Side-chain replacements in a nanobody against phage tail assembly chaperone G

The target is phage tail assembly chaperone G from Clostridium cadaveris.

Target sequence: MKITINNKEYKSVKMTRKYYKIYMEAFKQLENKEMYEDDDLDLMIKILVKLYDNNFTEDDINNELSVYEIVYNFMMLQENELLELNKKIEKAQKAFQKSKQ

Starting nanobody sequence: QVKLEESGGGSVQTGGSLRLTCAASGRTFKFYNVGWFRQAPGKEREFVSGINTDGGVTGYADSVKGRFTISRDNAKNTVDLQMNSLKPEDTAIYYCAAALLGLDIRNPADIEYWGQGTQVTVSS

Here is the predicted structure of the unmutated complex.
């Protein structure tokens, strides 16, 4: 997963089971919310900093990203894993079809 | 960022009591599991007690169960360790520690922040 902050691009850590547990514990606290409050944004920011290996700070996010960008990048941490799996499945299916020719 | 400061250490006789306080700065402290470790001279730092983010789950090393009680107040940004029935074996530097939610406070590798420590001395 990639994020751009102040014209610099960063890559997220591999979503190992340890990082997934951190993400899902945070996500559980955000469940069933109709509107995100300031504390919810603070949590998302903390998780983003952690899952990008502390390569940027909470202040970098607070100063450079909109609220919508914070929420989007937080939610996409989980979705990126599904996207990468789907790409691998498609590649394997194409290789299988090619081997039958 | 989170900063941790311990207080409440000191000298006490065997059988006495002390209350340690870990005071934290930063509005994200509530997202951390917090624990106490201790280190006696010539020994490795060992887990003493831990408490999860909302205080609903607590844990204790076998050597302190029934004597020590951990508690937390997120409104004050504090975690307390009430130490009763103190023994000379409890003599150590006590460290406050914080690990992000989802991580294991018992595991030093998961700890993001450490306090500077407070001395506890229990005399015969």
């Amino acid at each position: 997963m990639k994020i751009t902050i102040n014209n610099k691009e960063y890559k997220s850590v591999k979503m190992t089971r340890k990082y997934y547990k951190i993400y899902m514990e945070a996500f559980k606290q955000l469940e069933n919310k109709e509107m995100y409050e300031d504390d919810d944004l603070d949590l998302m920011i903390k998780i983003l900093v952690k899952l990008y290996d502390n390569n940027f700070t909470e202040d970098d996010i607070n100063n450079e990203l909109s609220v919508y960008e914070i929420v989007y990048n937080f939610m996409m941490l989980q979705e990126n894993e599904l996207l990468e799996l789907n790409k691998k499945i498609e590649k394997a299916q194409k290789a299988f079809q090619k081997s039958k020719q | 960022q989170v900063k941790l400061e311990e207080s409440g250490g000191g000298s006490v006789q065997t059988g006495g009591s002390l209350r340690l306080t870990c005071a934290a700065s930063g509005r994200t402290f509530k997202f951390y599991n917090v624990g106490w470790f201790r280190q006696a001279p010539g020994k490795e730092r060992e887990f003493v007690s831990g408490i999860n983010t909302d205080g609903g789950v607590t844990g204790y090393a076998d050597s302190v169960k029934g004597r020590f009680t951990i508690s937390r107040d997120n409104a004050k940004n504090t975690v307390d360790l009430q130490m009763n029935s103190l023994k000379p074996e409890d003599t150590a530097i006590y460290y406050c520690a914080a690990a992000l939610l989802g991580l294991d406070i018992r595991n030093p590798a998961d700890i993001e922040y450490w306090g500077q420590g407070t001395q506890v001395t229990v005399s015969s």

Nothing here was measured at the bench: every structure and every effect on binding is a computed prediction.

1. T53I+P108R+E112D (numbered sequentially along the chain) leaves the binder's predicted hold on the target tighter than at the start. In CDR3, Glu112 only grazes target Lys46, whereas the shorter Asp112 forms a salt bridge with target Lys50. That pairing is a plausible source of the gain, though it is not tested alone. Ile53 in CDR2 brushes target Gln29 as threonine did, and binder position 108 makes no lasting contact either way. Binder Phe31 also shifts from target Asp42 to Asp39. This variant becomes the parent sequence.

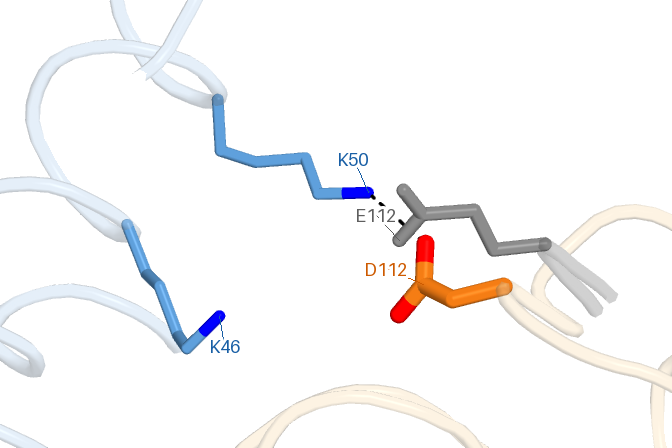
E112D beside target Lys46 and Lys50, with the old side chain in gray, the new one in orange and target residues in blue. Here and below, any dashes link polar atoms that lie close in one sampled model; the text counts only contacts that most of the models share.

2. Under F31V, predicted affinity for the target drops sharply. Phe31 in CDR1 rests against target Asp39 and Leu43. Valine keeps Leu43 and touches Lys46 but gives up Asp39, while binder Arg27 loses its salt bridge to Asp39 and binder Thr28 comes away from target Asp42 and Lys46. A large ring here appears to help seat the whole loop, so the parent sequence keeps phenylalanine.

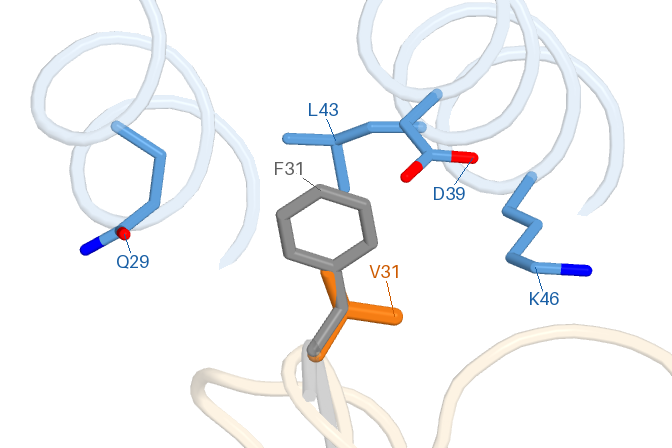
F31V with target Gln29, Asp39, Leu43 and Lys46.

3. For F31Q+L100E+G102M, the computed verdict on binding is strongly unfavorable. In the parent sequence, binder Phe31 covers target Asp39 and Leu43, while in CDR3 Leu100 leans on target Lys46 and Gly102 skims target Lys21, Ile22 and Glu25. The variant cannot be placed reliably, so its contacts are unknown. Making hydrophobic side chains polar could be responsible, as could crowding from methionine. None of the replacements is kept.

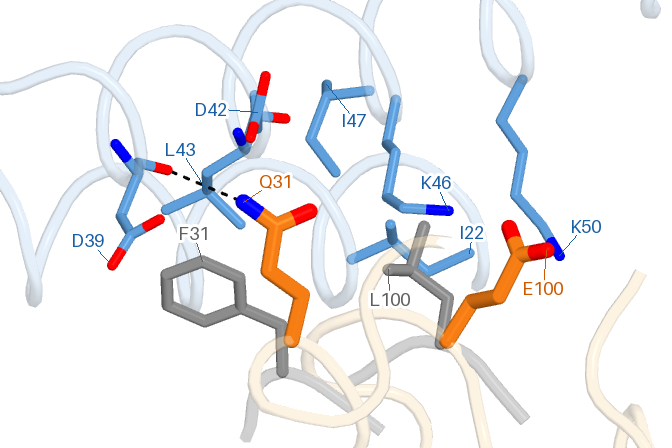
F31Q and L100E with target Ile22, Asp39, Asp42, Leu43, Lys46, Ile47 and Lys50.

4. The model suggests that T28W+L101K+D110W leaves affinity far lower than before, with no trustworthy arrangement of the complex. The replacements put a bulky ring where binder Thr28 meets target Asp42 and Lys46, add a charge where binder Leu101 lies on target Glu25 and Ala26, and remove the salt bridge from binder Asp110 to target Lys18. Any of these might account for the loss, and the parent sequence stands.

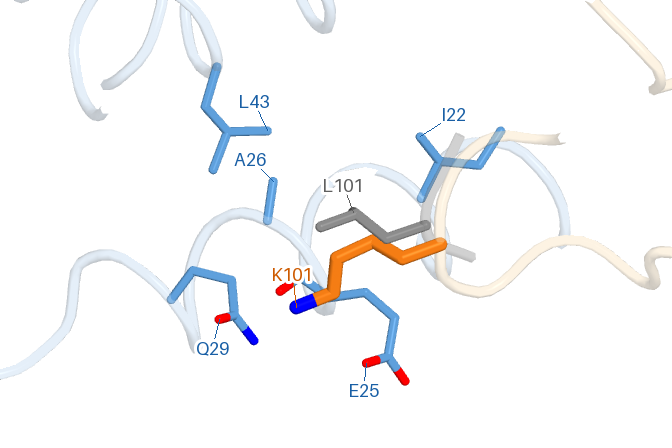
L101K laid onto the parent sequence's pose, with target Ile22, Glu25, Ala26, Gln29 and Leu43.

5. If the binder carries Y32N, it is expected to bind much less strongly. Tyr32 in CDR1 both lies against target Lys46 and hydrogen-bonds to it. No dependable pose emerges with asparagine, which is probably too short to do either job well. Since this is a lone replacement, the loss traces to position 32, and tyrosine stays.

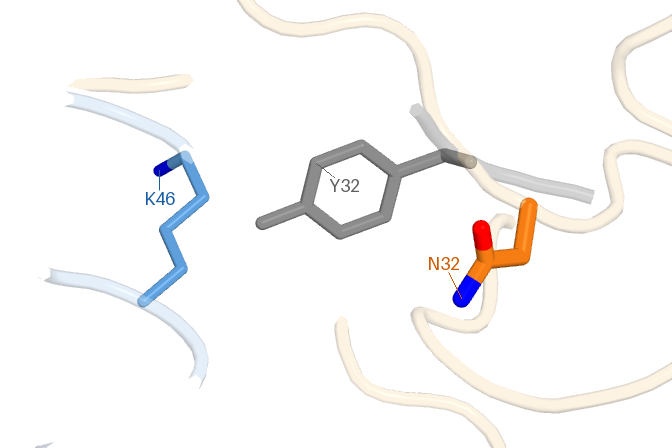
Y32N superimposed on the parent sequence's pose, next to target Lys46.

6. The predicted outcome of L103F is a gain in binding. Leu103 in CDR3 touches target Ile22, and phenylalanine keeps that contact while extending to Lys50, whose long carbon chain can make a good surface for a ring. The loop appears to settle as well: binder Leu100 reaches target Ile47, binder Leu101 reaches target Leu43, and the backbone of binder Gly102 hydrogen-bonds to target Glu25. These gains seem to outweigh losing the bridge from binder Asp110 to target Lys18. Phe103 joins the parent sequence.

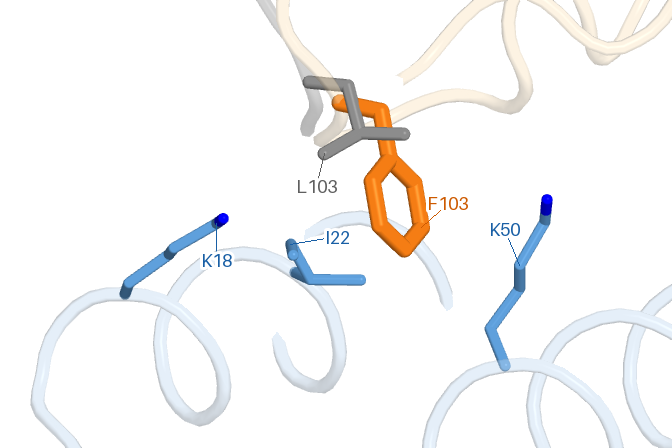
L103F with target Lys18, Ile22 and Lys50.

7. T28I+K30R+I53T leaves the modelled hold on the target much looser than that of the parent sequence. Binder Ile28 keeps threonine's partners and adds target Asp39. Binder Arg30 preserves the salt bridge to Asp39, but loses lysine's packing there and sits near target Lys33, another positive charge. Binder Thr53 gives up a faint touch on target Gln29. Repulsion is a reasonable suspect, although the effects cannot be separated, and the variant is dropped.

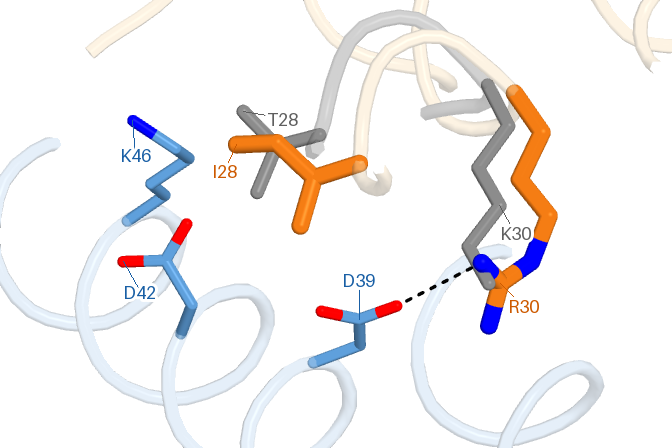
T28I and K30R with target Asp39, Asp42 and Lys46.

8. Under F31W+L101I+D110E, computed affinity goes up. Binder Trp31 retains target Asp39 and Leu43, adds Gln29, and hydrogen-bonds to the Asp39 backbone, which a phenylalanine side chain cannot do. Binder Ile101 stays on target Glu25 and Ala26 while trading Leu43 for Gln29. Binder Glu110, one carbon longer than aspartate, restores the salt bridge to target Lys18. Each could contribute, and all three enter the parent sequence.

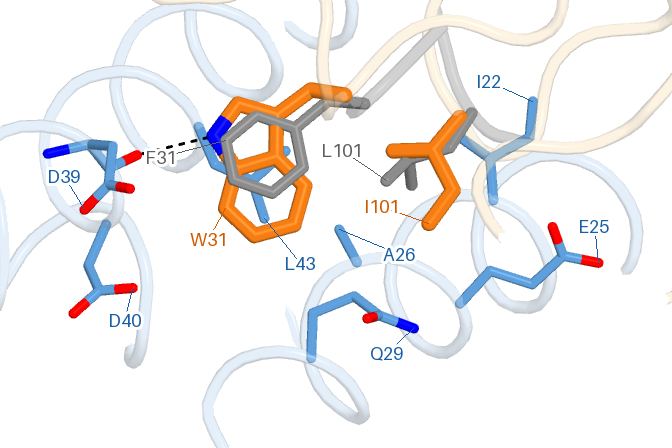
L101I and F31W with target Ile22, Glu25, Ala26, Gln29, Asp39, Asp40 and Leu43.

9. For W31Y+I101L+F103L, the predicted verdict is strongly unfavorable. Binder Tyr31 covers the same target residues as tryptophan but lacks the hydrogen bond to the Asp39 backbone. In CDR3, Leu101 loses target Gln29 and Leu103 loses target Lys50. The replacements all look conservative, yet each removes an interaction, and the costs probably add up. The parent sequence is unchanged.

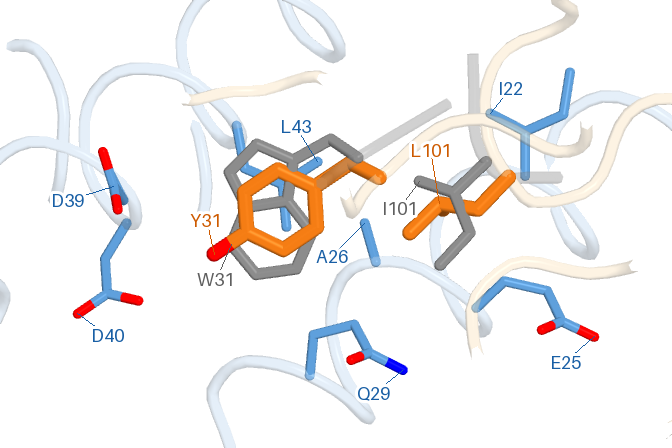
I101L and W31Y with target Ile22, Glu25, Ala26, Gln29, Asp39, Asp40 and Leu43.

10. The model suggests that R27K+I101T+E110D leaves affinity lower than before. Binder Arg27 bridges target Asp38 and Asp42, whereas lysine reaches only Asp38. Binder Thr101 leaves the patch at target Glu25, Ala26 and Gln29 and merely grazes Leu43 and Ile47, and binder Asp110 hardly reaches target Lys18. The hydrogen bonds from binder Tyr32 and Gly102 also disappear. Smaller side chains seem unable to span these gaps, and none is carried forward.

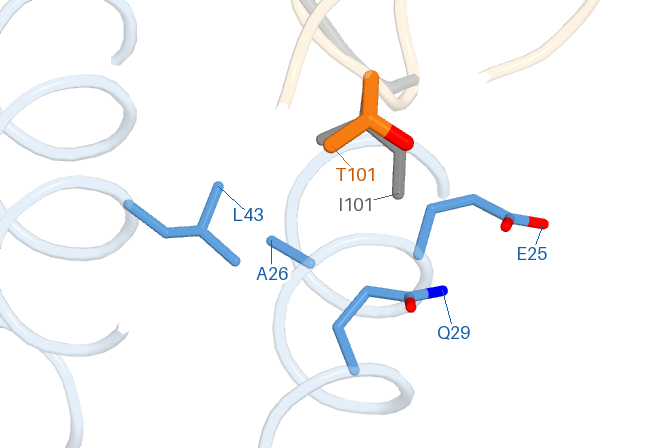
I101T with target Glu25, Ala26, Gln29 and Leu43.

11. If the binder is given W31L+I101Q+D112Y, it is predicted to bind far less strongly. The variant has no reliable placement, so only what it removes can be described: the ring and hydrogen bond of binder Trp31, the hydrophobic contact of binder Ile101 around target Ala26, and the charge that pairs binder Asp112 with target Lys50. Their individual costs are unclear, and the variant is set aside.

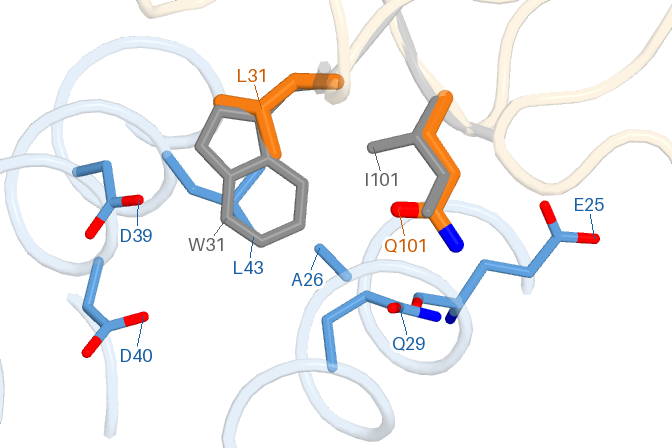
I101Q and W31L laid onto the parent sequence's pose, with target Glu25, Ala26, Gln29, Asp39, Asp40 and Leu43.

12. The computed outcome of K30N+I53R+D112Q is a large loss of binding, and the model finds no convincing pose. Neutral amides cannot reproduce the salt bridges from binder Lys30 to target Asp39 and from binder Asp112 to target Lys50. Arginine also brings length and charge to where binder Ile53 now rests on target Gln29. Lost charge pairing is a likely contributor, and the parent sequence is retained.

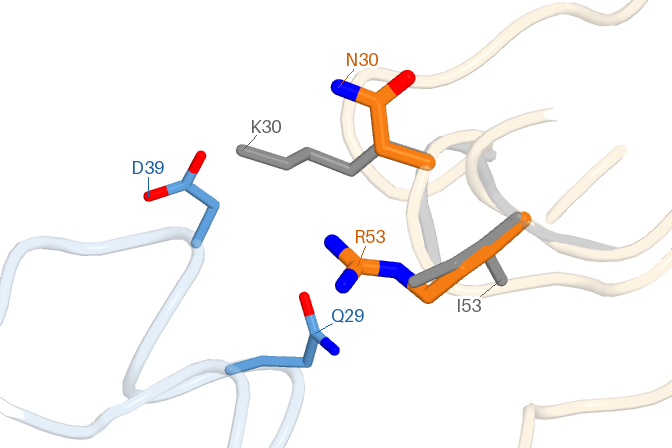
I53R and K30N superimposed on the parent sequence's pose, with target Gln29 and Asp39.

13. L100F leaves the binder's predicted hold far looser. Binder Leu100 sits against target Lys46 and Ile47, and phenylalanine touches these along with Leu43 and Lys50. The contacts alone do not explain the drop. Perhaps the rigid ring fits this stretch of helix less comfortably than leucine does. Touching more of the target is no guarantee of a better design, and Leu100 stays.

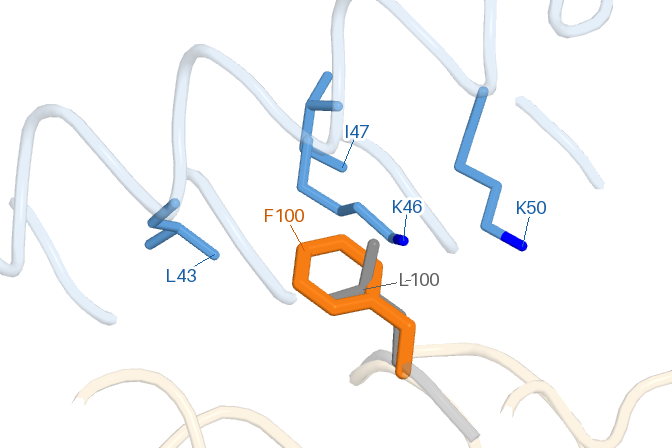
L100F with target Leu43, Lys46, Ile47 and Lys50.

14. Under W31Y+I101L+E110D, modelled affinity goes down. Binder positions 31, 53 and 101 all stop packing against target Gln29, and binder Leu100 leaves target Ile47. The hydrogen bond to the target's Asp39 backbone and the bridge to its Lys18 are also lost. Variant 9 shares W31Y+I101L and fares worse, which suggests that in this background Phe103 is worth more to the binder than Glu110. The parent sequence stands.

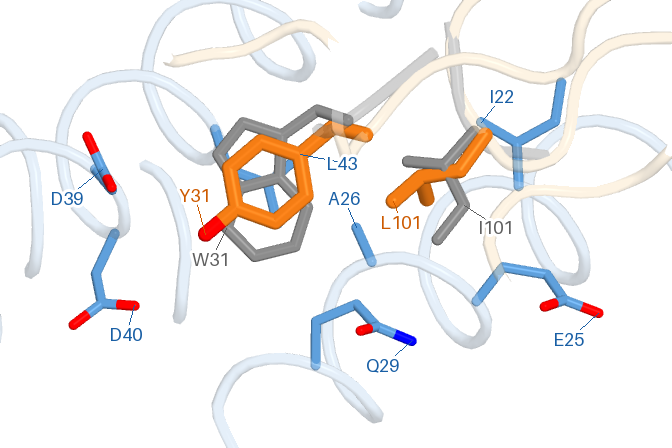
I101L and W31Y among target Ile22, Glu25, Ala26, Gln29, Asp39, Asp40 and Leu43.

15. For Y32F, the predicted verdict on binding is unfavorable. The ring still lies on target Lys46, but the hydrogen bond goes with the hydroxyl, and binder Thr28 comes off target Asp42 and Lys46. The penalty is milder than that of Y32N in an earlier parent sequence, suggesting that ring and hydroxyl both contribute. Tyrosine is kept.

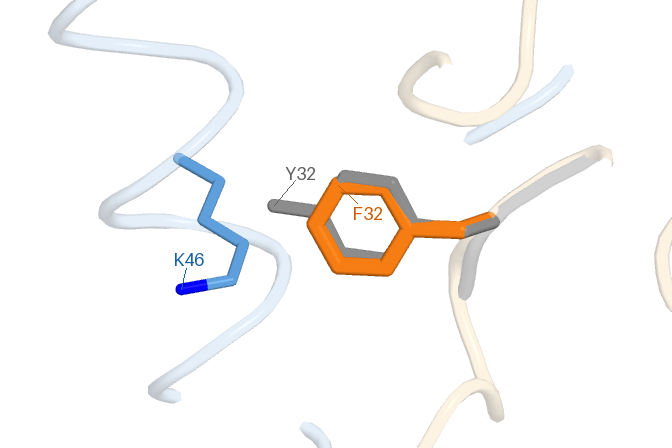
Y32F next to target Lys46.

16. The model suggests that R27Y+W31D+Y32D leaves affinity far lower than before, and it cannot position the variant with any certainty. CDR1 gives up the salt bridges of Arg27 and the rings at positions 31 and 32. It also turns more negative while facing target Asp38, Asp39 and Asp42, so repulsion may compound the lost packing. The variant is discarded.

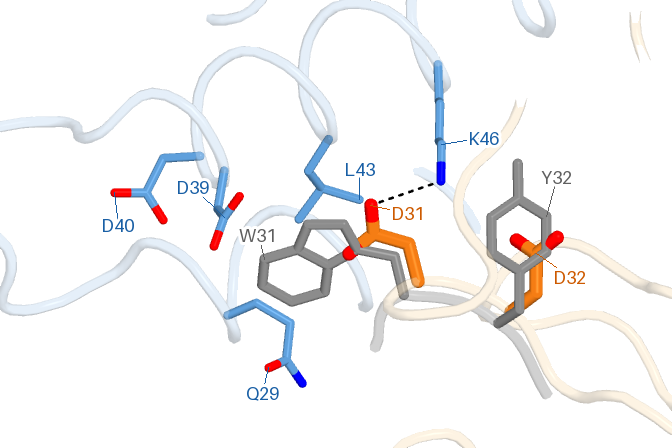
W31D and Y32D laid onto the parent sequence's pose, with target Gln29, Asp39, Asp40, Leu43 and Lys46.

17. If the binder carries T28K, it is expected to bind less strongly. Binder Thr28 fits against target Asp42 and Lys46, whereas lysine only brushes Asp39. Binder Tyr32 loses its hydrogen bond, and binder Arg27 gains a bridge to target Glu58 but ends up near the like-charged target Lys46. Even beside acidic residues, an extra positive charge apparently does not make up for a compact fit, so threonine remains.

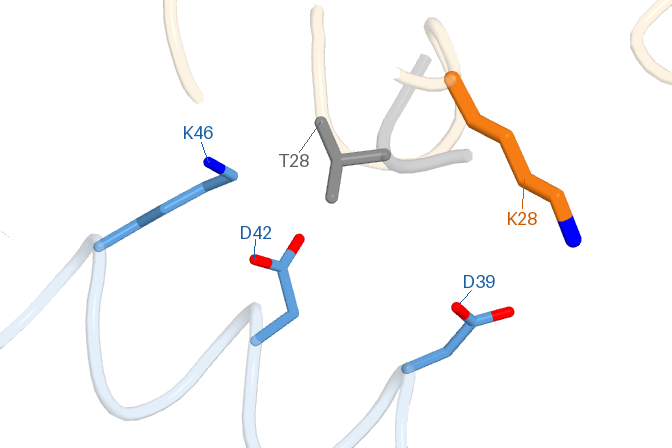
T28K with target Asp39, Asp42 and Lys46.

The best design overall is variant 8, which carries F31W+T53I+L101I+L103F+P108R+D110E+E112D relative to the start. It is predicted to bind far better than the starting nanobody, and its interface is modelled with confidence.

Final sequence: QVKLEESGGGSVQTGGSLRLTCAASGRTFKWYNVGWFRQAPGKEREFVSGINIDGGVTGYADSVKGRFTISRDNAKNTVDLQMNSLKPEDTAIYYCAAALIGFDIRNRAEIDYWGQGTQVTVSS

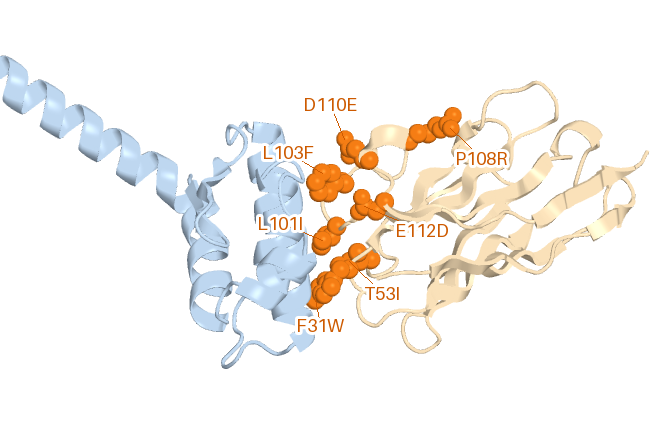
The final complex, with the target in pale blue, the binder in pale orange and the side chains that differ from the start as orange spheres.

The predictions favor a binder that meets this helical surface with well-fitted hydrophobic side chains and complementary charges. In CDR1, that means tryptophan at 31 to cover target Gln29, Asp39 and Leu43 and bond to the Asp39 backbone, tyrosine at 32 for target Lys46, and a compact threonine at 28. In CDR3, it means leucine at 100 against target Lys46 and Ile47, isoleucine at 101 against Glu25, Ala26 and Gln29, and phenylalanine at 103 against Ile22 and Lys50. Binder Gly102 adds a backbone hydrogen bond to target Glu25, and binder Ile53 adds packing on target Gln29.

The favored charges are positive in CDR1, with Arg27 and Lys30 facing target Asp38, Asp39 and Asp42, and negative in CDR3, with Glu110 and Asp112 facing target Lys18 and Lys50. These preferences, like those for Trp31 and Ile101, come from combined replacements and are less certain than those tested alone.

The predictions argue against small side chains at binder positions 31 and 32, removing the hydroxyl at 32, lysine at 28, and shortening or neutralizing the salt-bridging residues. They also favor added bulk only at particular sites: exchanging leucine for phenylalanine helps at 103 but carries a large penalty at 100.